# Review of minibinder variants against a Streptosporangiales NADP oxidoreductase

The target was an NADP oxidoreductase from Streptosporangiales, possibly a single domain of it.

Target sequence: MKAFNTVFGHMLAQGNPLDVLIAGDDAEAKATVSAFIKSLGLRPMDTGPLGMARWLEGTGLMMIGLGRYGAGSFNFTLGVSTSA

The starting minibinder had 94 residues: QSDSEFREALLNAIYSKKGKEEGLLKLAIYYRDLFEPSATVVLEDETDDPDDPQYKATVTFSDGAVAIFRTLKGFGVKLTYINKNGKVAVLVFN

The predicted pose of the binder on its target:
């Protein structure tokens, strides 16, 4: 049994812009899935070549760890912050 | 603003044991309708542990492109998009 339903669901249901990570070797393929992400009101973040895909699958486990330890709750999102 | 019905389908596909199948299907249909409403959608049961149901929804476009939505063990949804030239892009919702 996994107990993640209400925490991440609440954050997504707020409708705030959230980062979605993508990977791929082809610009056209990435543009298509980016259009899908943007149509949902979300922000696509390109991580580079298709070899990155395994790390994208692993982010769920990292968020579980962060919920239990670093963040101390499951009321959070992960995103990219940049400096101008 | 975003489409709240679609976000609910995504939440169900990620988190809801009872709603996973319907949620994943709605997600695939939304993707189909965004690009080619007449494209084919097929849903398959990939469950190996009955306490952790898993599903696959495949959209097949007229030009041969394919979008494959899969639930992930634990939680999450993976989209594998394969364009008409066989090139792949992946995203994961967690």
């Amino acid at each position: 049994m996994k107990a993640f339903n209400t925490v991440f669901g609440h954050m997504l249901a707020q409708g705030n812009p959230l980062d979605v990570l993508i990977a791929g070797d082809d610009a056209e393929a990435k543009a298509t899935v980016s259009a899908f992400i943007k149509s949902l009101g979300l922000r696509p973040m390109d991580t580079g070549p298709l070899g990155m895909a395994r790390w994208l699958e692993g982010t769920g486990l990292m968020m579980i760890g962060l919920g239990r330890y670093g963040a101390g709750s499951f009321n959070f999102t992960l995103g990219v912050s940049t400096s101008a | 603003q975003s489409d709240s019905e679609f976000r609910e389908a995504l939440l169900n596909a990620i988190y809801s044991k009872k709603g996973k199948e319907e949620g994943l299907l709605k997600l695939a249909i939304y993707y189909r309708d965004l690009f080619e409403p007449s494209a084919t959608v097929v849903l398959e049961d990939e469950t190996d542990d009955p306490d952790d149901p898993q599903y696959k929804a495949t959209v097949t476009f007229s030009d041969g492109a394919v979008a494959i939505f899969r639930t992930l063990k634990g939680f999450g949804v993976k989209l594998t998009y394969i364009n008409k030239n066989g090139k792949v892009a992946v995203l994961v919702f967690n």

The site included the target helix bearing Phe36, Ser39 and Leu40, the strand from Val20 to Gly24, and helical patches around Phe8 and Glu57. The binder met it mainly with its first two helices and its fourth and fifth strands. All structures and outcomes here came from computational prediction, and real binding may differ. Each variant was built on and compared with the reference, the best design up to that point.

Variant 1. Changing binder tyrosine 15 to glutamine scored far below the starting design. The tyrosine, in the first helix, had rested against target Phe8 and Gly9. The variant could not be placed reliably on the target, so its contacts were unknown.

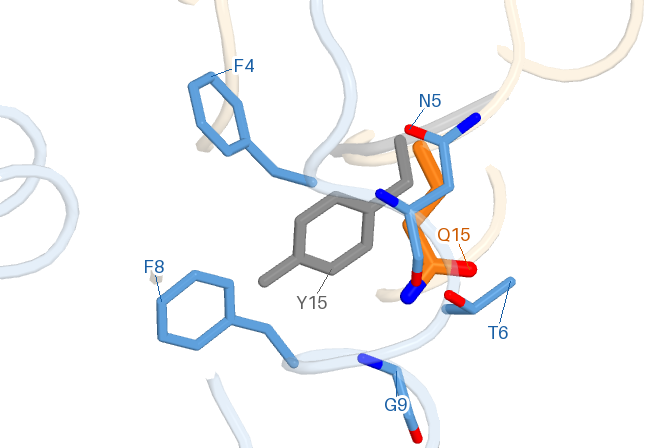
Tyrosine 15 (gray) to glutamine (orange), overlaid on the earlier pose, with target Phe4, Phe8 and Gly9 in blue. Dashes in these pictures mark polar contacts in a single prediction; a bond that most other predictions lack is treated as absent in the text.

Variant 2. Binder tyrosine 15 to arginine was also far inferior by the score, and again the binding arrangement was uncertain. The two results suggested that flexible polar side chains could not replace an aromatic ring on this patch.

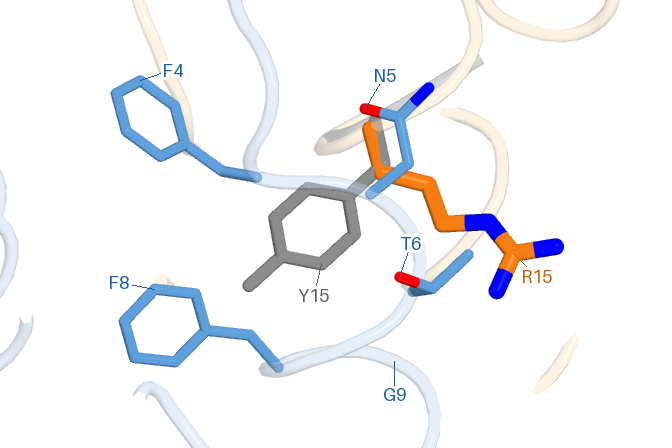
Tyrosine 15 to arginine, overlaid on the earlier pose near target Phe4, Phe8 and Gly9.

Variant 3. Binder aspartate 3 to glutamine with leucine 11 to alanine scored above the reference, and both were carried forward. Asp3 had only grazed target Ser39, whereas the longer, neutral Gln3 hydrogen-bonded to its backbone and lay against target Leu40. Ala11 kept contact with target Gly9 but gave up Leu12 and Ala13. Neither substitution was tested alone.

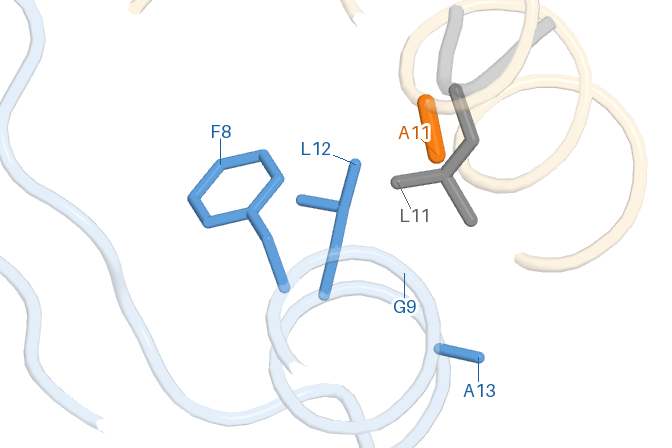
Leucine 11 to alanine beside target Gly9, Leu12 and Ala13.

Variant 4. Binder arginine 7 to isoleucine with leucine 10 to methionine had a strongly negative predicted effect. Arg7 had hydrogen-bonded to the target backbone at Leu12, Asn16, Leu40 and Gly41, and Leu10 had touched target Leu12. Neither replacement held a consistent contact, and binder Gln3 also disengaged.

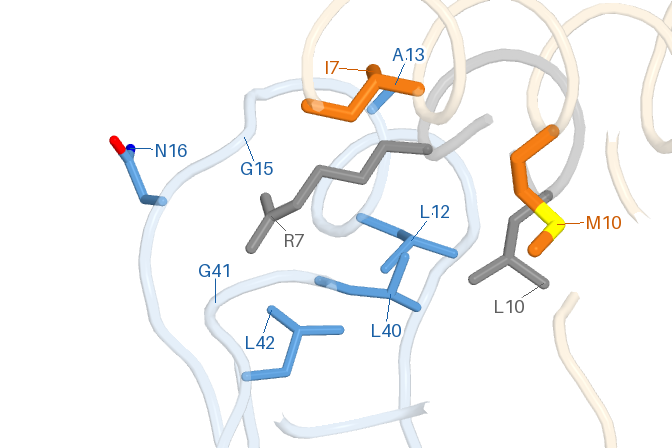
Arginine 7 to isoleucine and leucine 10 to methionine near target Leu12, Asn16, Leu40 and Gly41.

Variant 5. On its own, binder arginine 7 to leucine was expected to hurt. Leu7 still lay against target Leu12, but a hydrocarbon side chain cannot donate hydrogen bonds to backbone carbonyls, which probably explained the cost in this reference.

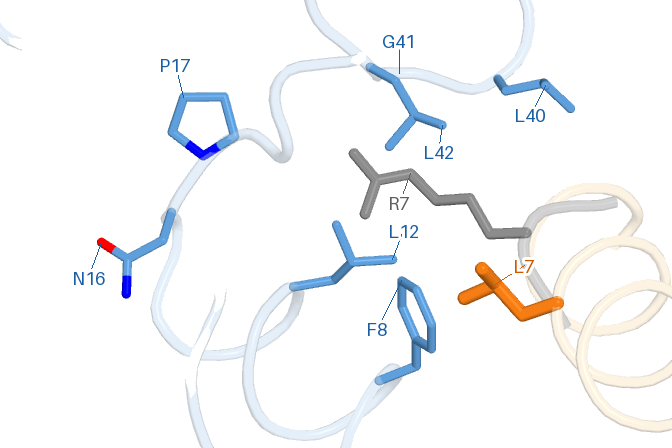
Arginine 7 to leucine among target Leu12, Asn16, Leu40 and Gly41.

Variant 6. Binder leucine 91 to alanine was superior by the score and joined the reference. Leu91, in the fifth strand, had pressed against target Val20, Ile22, Val33 and Ile37, which alanine only brushed. However, binder Val92 gained a backbone hydrogen bond with target Leu21, and binder Phe93 reached target Ile37 and Leu42. The smaller residue may have let the strands pair more closely.

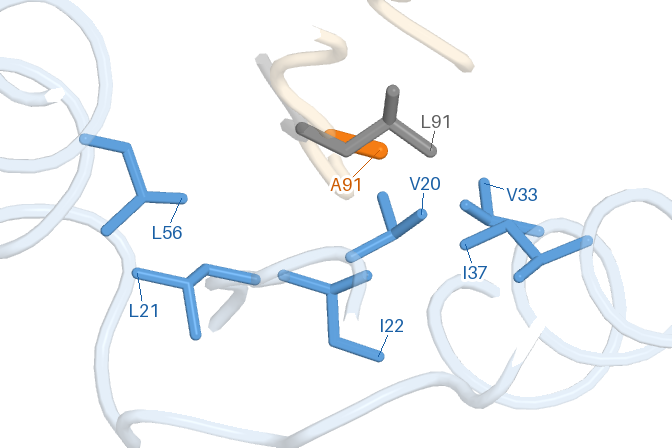
Leucine 91 to alanine facing target Val20, Ile22, Val33 and Ile37.

Variant 7. Binder valine 90 to methionine with asparagine 94 to isoleucine scored far below the reference. The binder shifted, and Met90 met target Ile22, Ala29 and Val33, losing the backbone bond to Ala23. Ile94 lacked the asparagine's hydrogen bond to target Thr59. Either substitution could have disturbed the strand pairing.

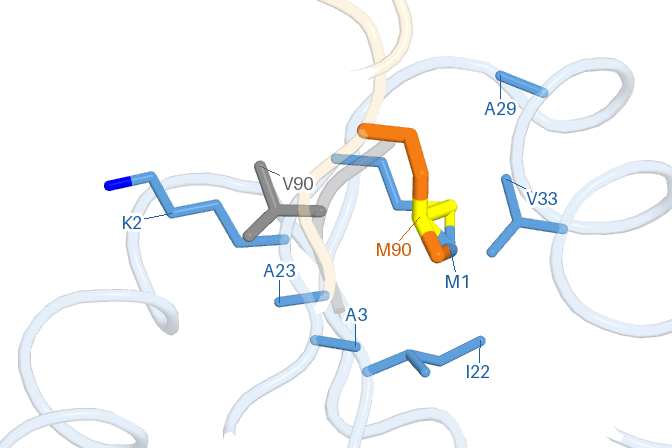
Valine 90 to methionine near target Ile22, Ala23, Ala29 and Val33.

Variant 8. Binder leucine 34 to histidine with phenylalanine 69 to leucine scored level with the reference and was not kept. His34 still touched target Phe36, while Leu69 no longer did. Several other binder side chains surrounded that ring, perhaps making one contact dispensable.

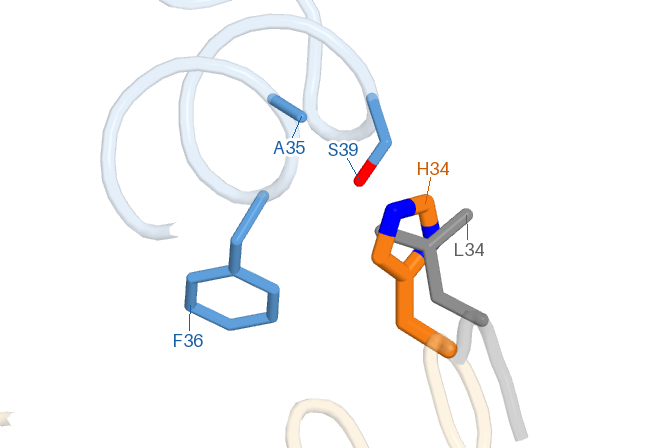
Leucine 34 to histidine beside target Ala35, Phe36 and Ser39.

Variant 9. The predicted effect of binder valine 90 to tyrosine was neutral, so valine stayed. Tyr90 preserved the backbone bond to target Ala23 and added a hydrogen bond to target Glu57. Packing against target Leu50 disappeared, as did that between binder Lys78 and target Glu57, possibly cancelling the gain.

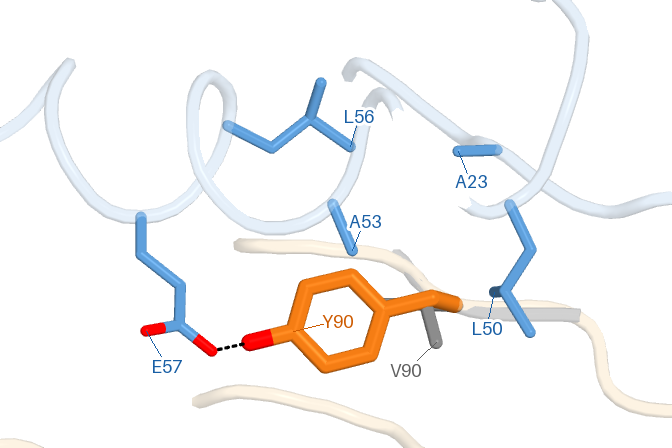
Valine 90 to tyrosine with target Ala23, Leu50 and Glu57.

Variant 10. Binder tyrosine 81 to phenylalanine with phenylalanine 93 to valine was expected to hurt greatly. Phe93 had sat among target Val20, Phe36, Ile37 and Leu42, but the binder moved and Val93 met target Phe4 instead. Phe81 exchanged target Ala29 and Val33 for Phe36. Lost hydrophobic bulk and the missing hydroxyl were both plausible causes.

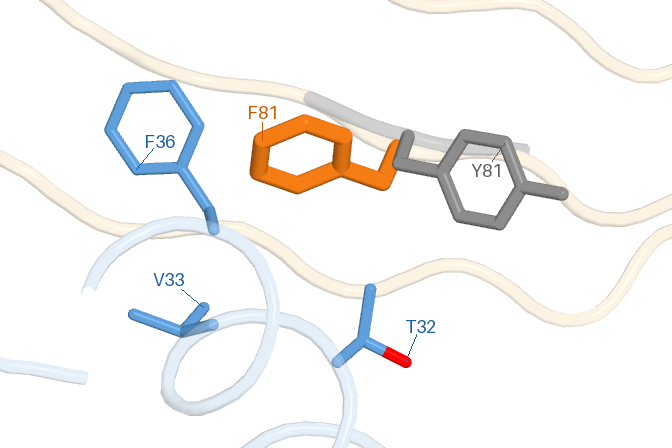
Tyrosine 81 to phenylalanine near target Thr32, Val33 and Phe36, with the old binder overlaid on the new pose.

Variant 11. Binder tyrosine 31 to phenylalanine left the score about the same and was not adopted. Both rings contacted target Phe36, suggesting that this hydroxyl contributed little.

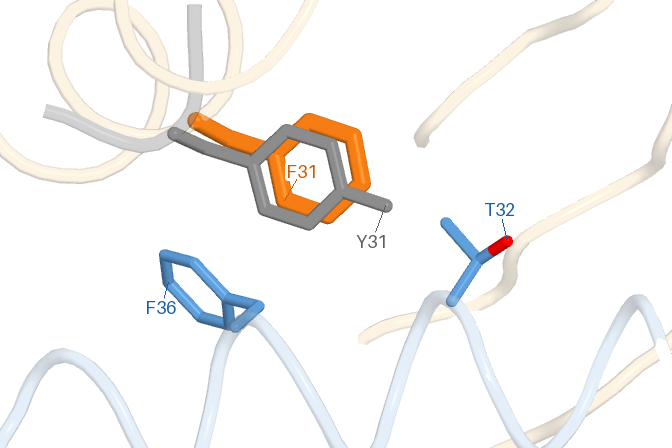
Tyrosine 31 to phenylalanine beside target Thr32 and Phe36.

Variant 12. Binder leucine 34 to phenylalanine was expected neither to help nor to hurt, and leucine remained. The larger ring added target Ala35 to the contacts with Phe36 and Ser39. Binder Tyr30, however, lost its bond to the backbone of target Ser39, so the extra bulk seemed only to trade contacts.

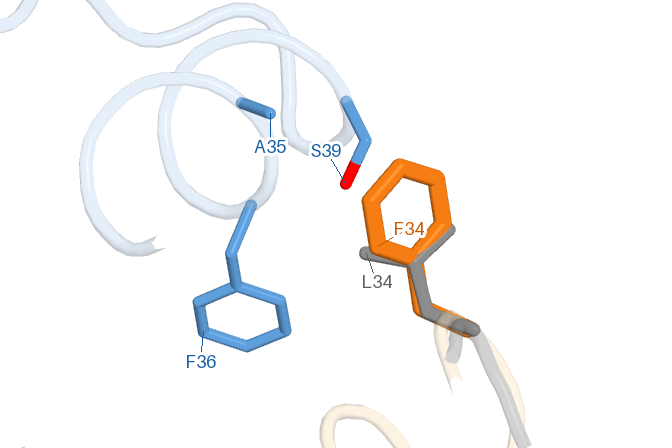
Leucine 34 to phenylalanine against target Ala35, Phe36 and Ser39.

Variant 13. Binder phenylalanine 6 to alanine had a positive predicted effect and entered the reference. Both residues merely skimmed target Leu40, so direct contacts did not explain the gain. The first helix may have settled differently: binder Ala11 reached target Phe8 and binder Tyr15 reached target Phe4, while binder Arg7 released its bonds to target Asn16 and Gly41.

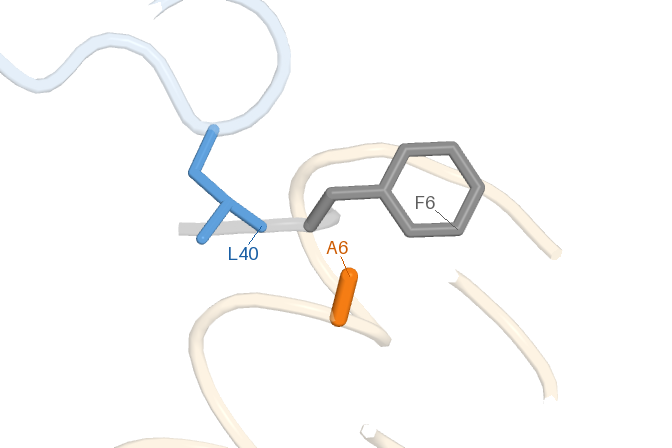
Phenylalanine 6 to alanine near target Leu40.

Variant 14. Binder leucine 34 to glutamate was equivalent by the score and was not retained. Glu34 left target Phe36 and scarcely reached Ser39, implying that the leucine's packing was not essential.

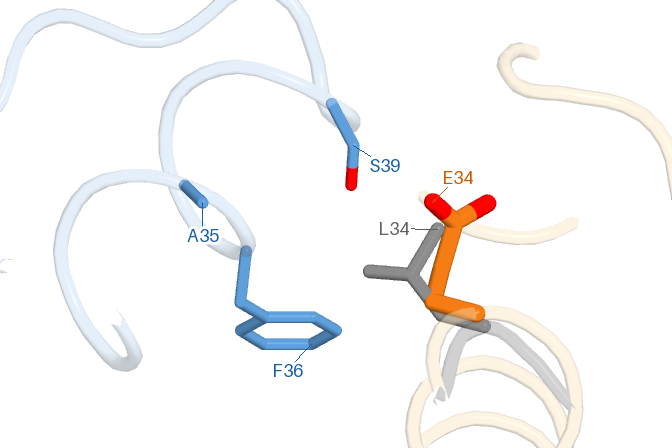
Leucine 34 to glutamate beside target Ala35, Phe36 and Ser39.

Variant 15. With binder valine 92 to isoleucine, the score hardly moved and the reference stood. Both residues made the backbone bond to target Leu21 and touched target Leu56 and Glu57, so the extra carbon found no new partner.

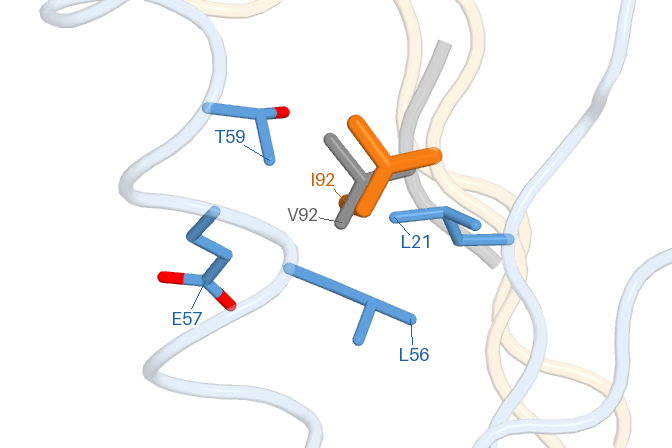
Valine 92 to isoleucine with target Leu21, Leu56 and Glu57.

Variant 16. Binder tyrosine 30 to phenylalanine with tyrosine 81 to phenylalanine was far inferior by the score. Phe30 could not make the tyrosine's hydrogen bonds to the side chain and backbone of target Ser39. The binder shifted, and Phe81 again left target Ala29 and Val33. Phe81 was shared with variant 10, which cast suspicion on it without isolating its effect.

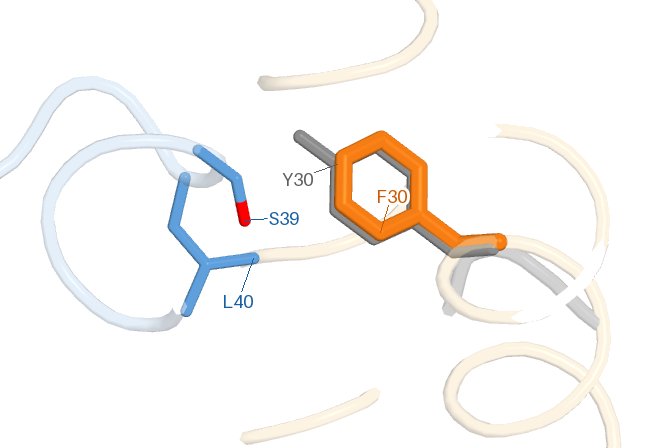
Tyrosine 30 to phenylalanine near target Ser39 and Leu40, with the old binder overlaid on the new pose.

Variant 17. Returning binder alanine 11 to leucine had no clear predicted effect, and alanine stayed. Either residue contacted target Phe8. This hinted that Gln3 had driven the gain in variant 3, although the reference had since changed.

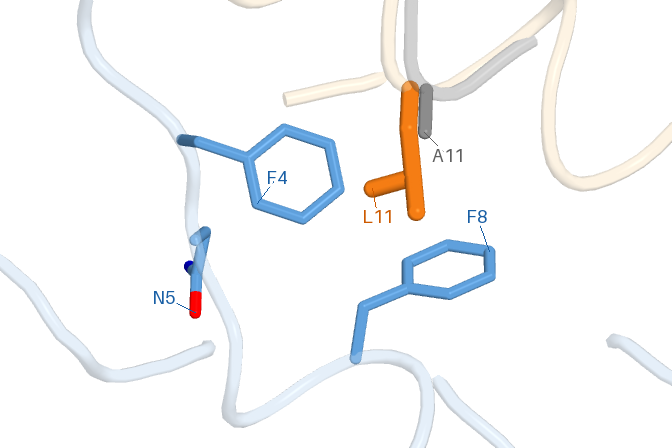
Alanine 11 to leucine beside target Phe4, Asn5 and Phe8.

Variant 18. Binder arginine 7 to serine scored on a par with the reference and was not kept. Ser7 only grazed target Leu12 and Leu40, losing the bond to the latter's backbone. Arginine may have mattered less once variant 13 had loosened its hydrogen bonding, or a small polar residue may have suited this spot better than leucine.

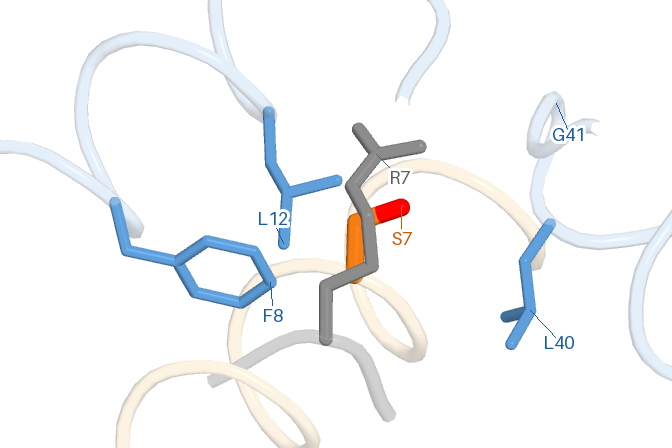
Arginine 7 to serine near target Leu12, Leu40 and Gly41.

Variant 19. Binder serine 16 to glutamate made no appreciable difference to the score and was left out. This loop position had lacked any stable contact, and glutamate only just reached target Lys2 and Asn5, without forming a salt bridge.

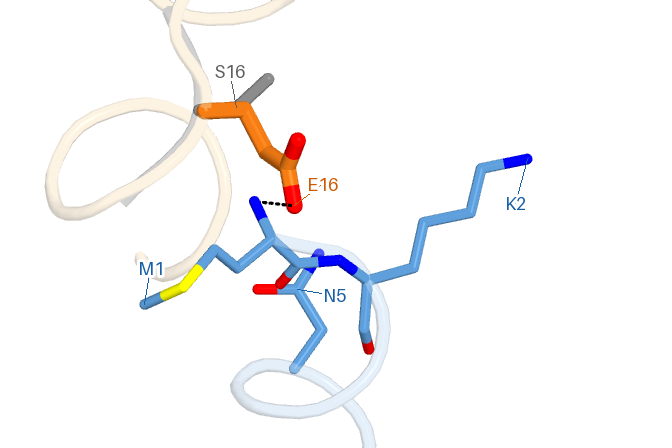
Serine 16 to glutamate near target Met1, Lys2 and Asn5.

The best design overall was variant 13, which scored far above the start and had a confidently predicted interface. It carried aspartate 3 to glutamine, phenylalanine 6 to alanine, leucine 11 to alanine and leucine 91 to alanine.

Final sequence: QSQSEAREALANAIYSKKGKEEGLLKLAIYYRDLFEPSATVVLEDETDDPDDPQYKATVTFSDGAVAIFRTLKGFGVKLTYINKNGKVAVAVFN

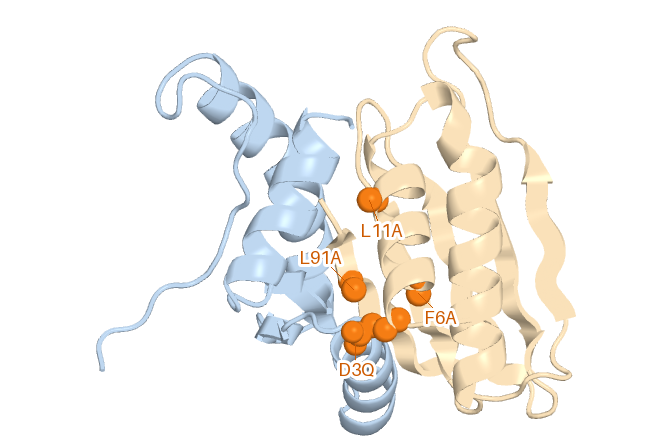
The final complex, with the target pale blue, the binder pale orange and side chains differing from the start as orange spheres.

The predictions favored a binder whose fifth strand paired with the target's strand, through backbone bonds from binder positions 90 and 92 to target Ala23 and Leu21. Between them, binder position 91 did better with a small alanine than with leucine, while tyrosine at 90 or isoleucine at 92 added nothing. In the binder's first helix, they favored an aromatic Tyr15, a small residue at 6 and probably glutamine at 3. Hydrophobic binder side chains surrounded target Phe36, although binder position 34 accepted varied chemistry and position 31 did not need its hydroxyl.

The predictions argued against glutamine or arginine at binder position 15 and leucine at 7. Less certainly, because the evidence came from paired substitutions, they supported keeping the binder's tyrosines at 30 and 81, a large hydrophobic residue at 93 and a hydrogen-bonding Asn94. Added bulk brought no predicted benefit, whereas trimming binder positions 6 and 91 did, apparently by letting their neighbors fit the target better.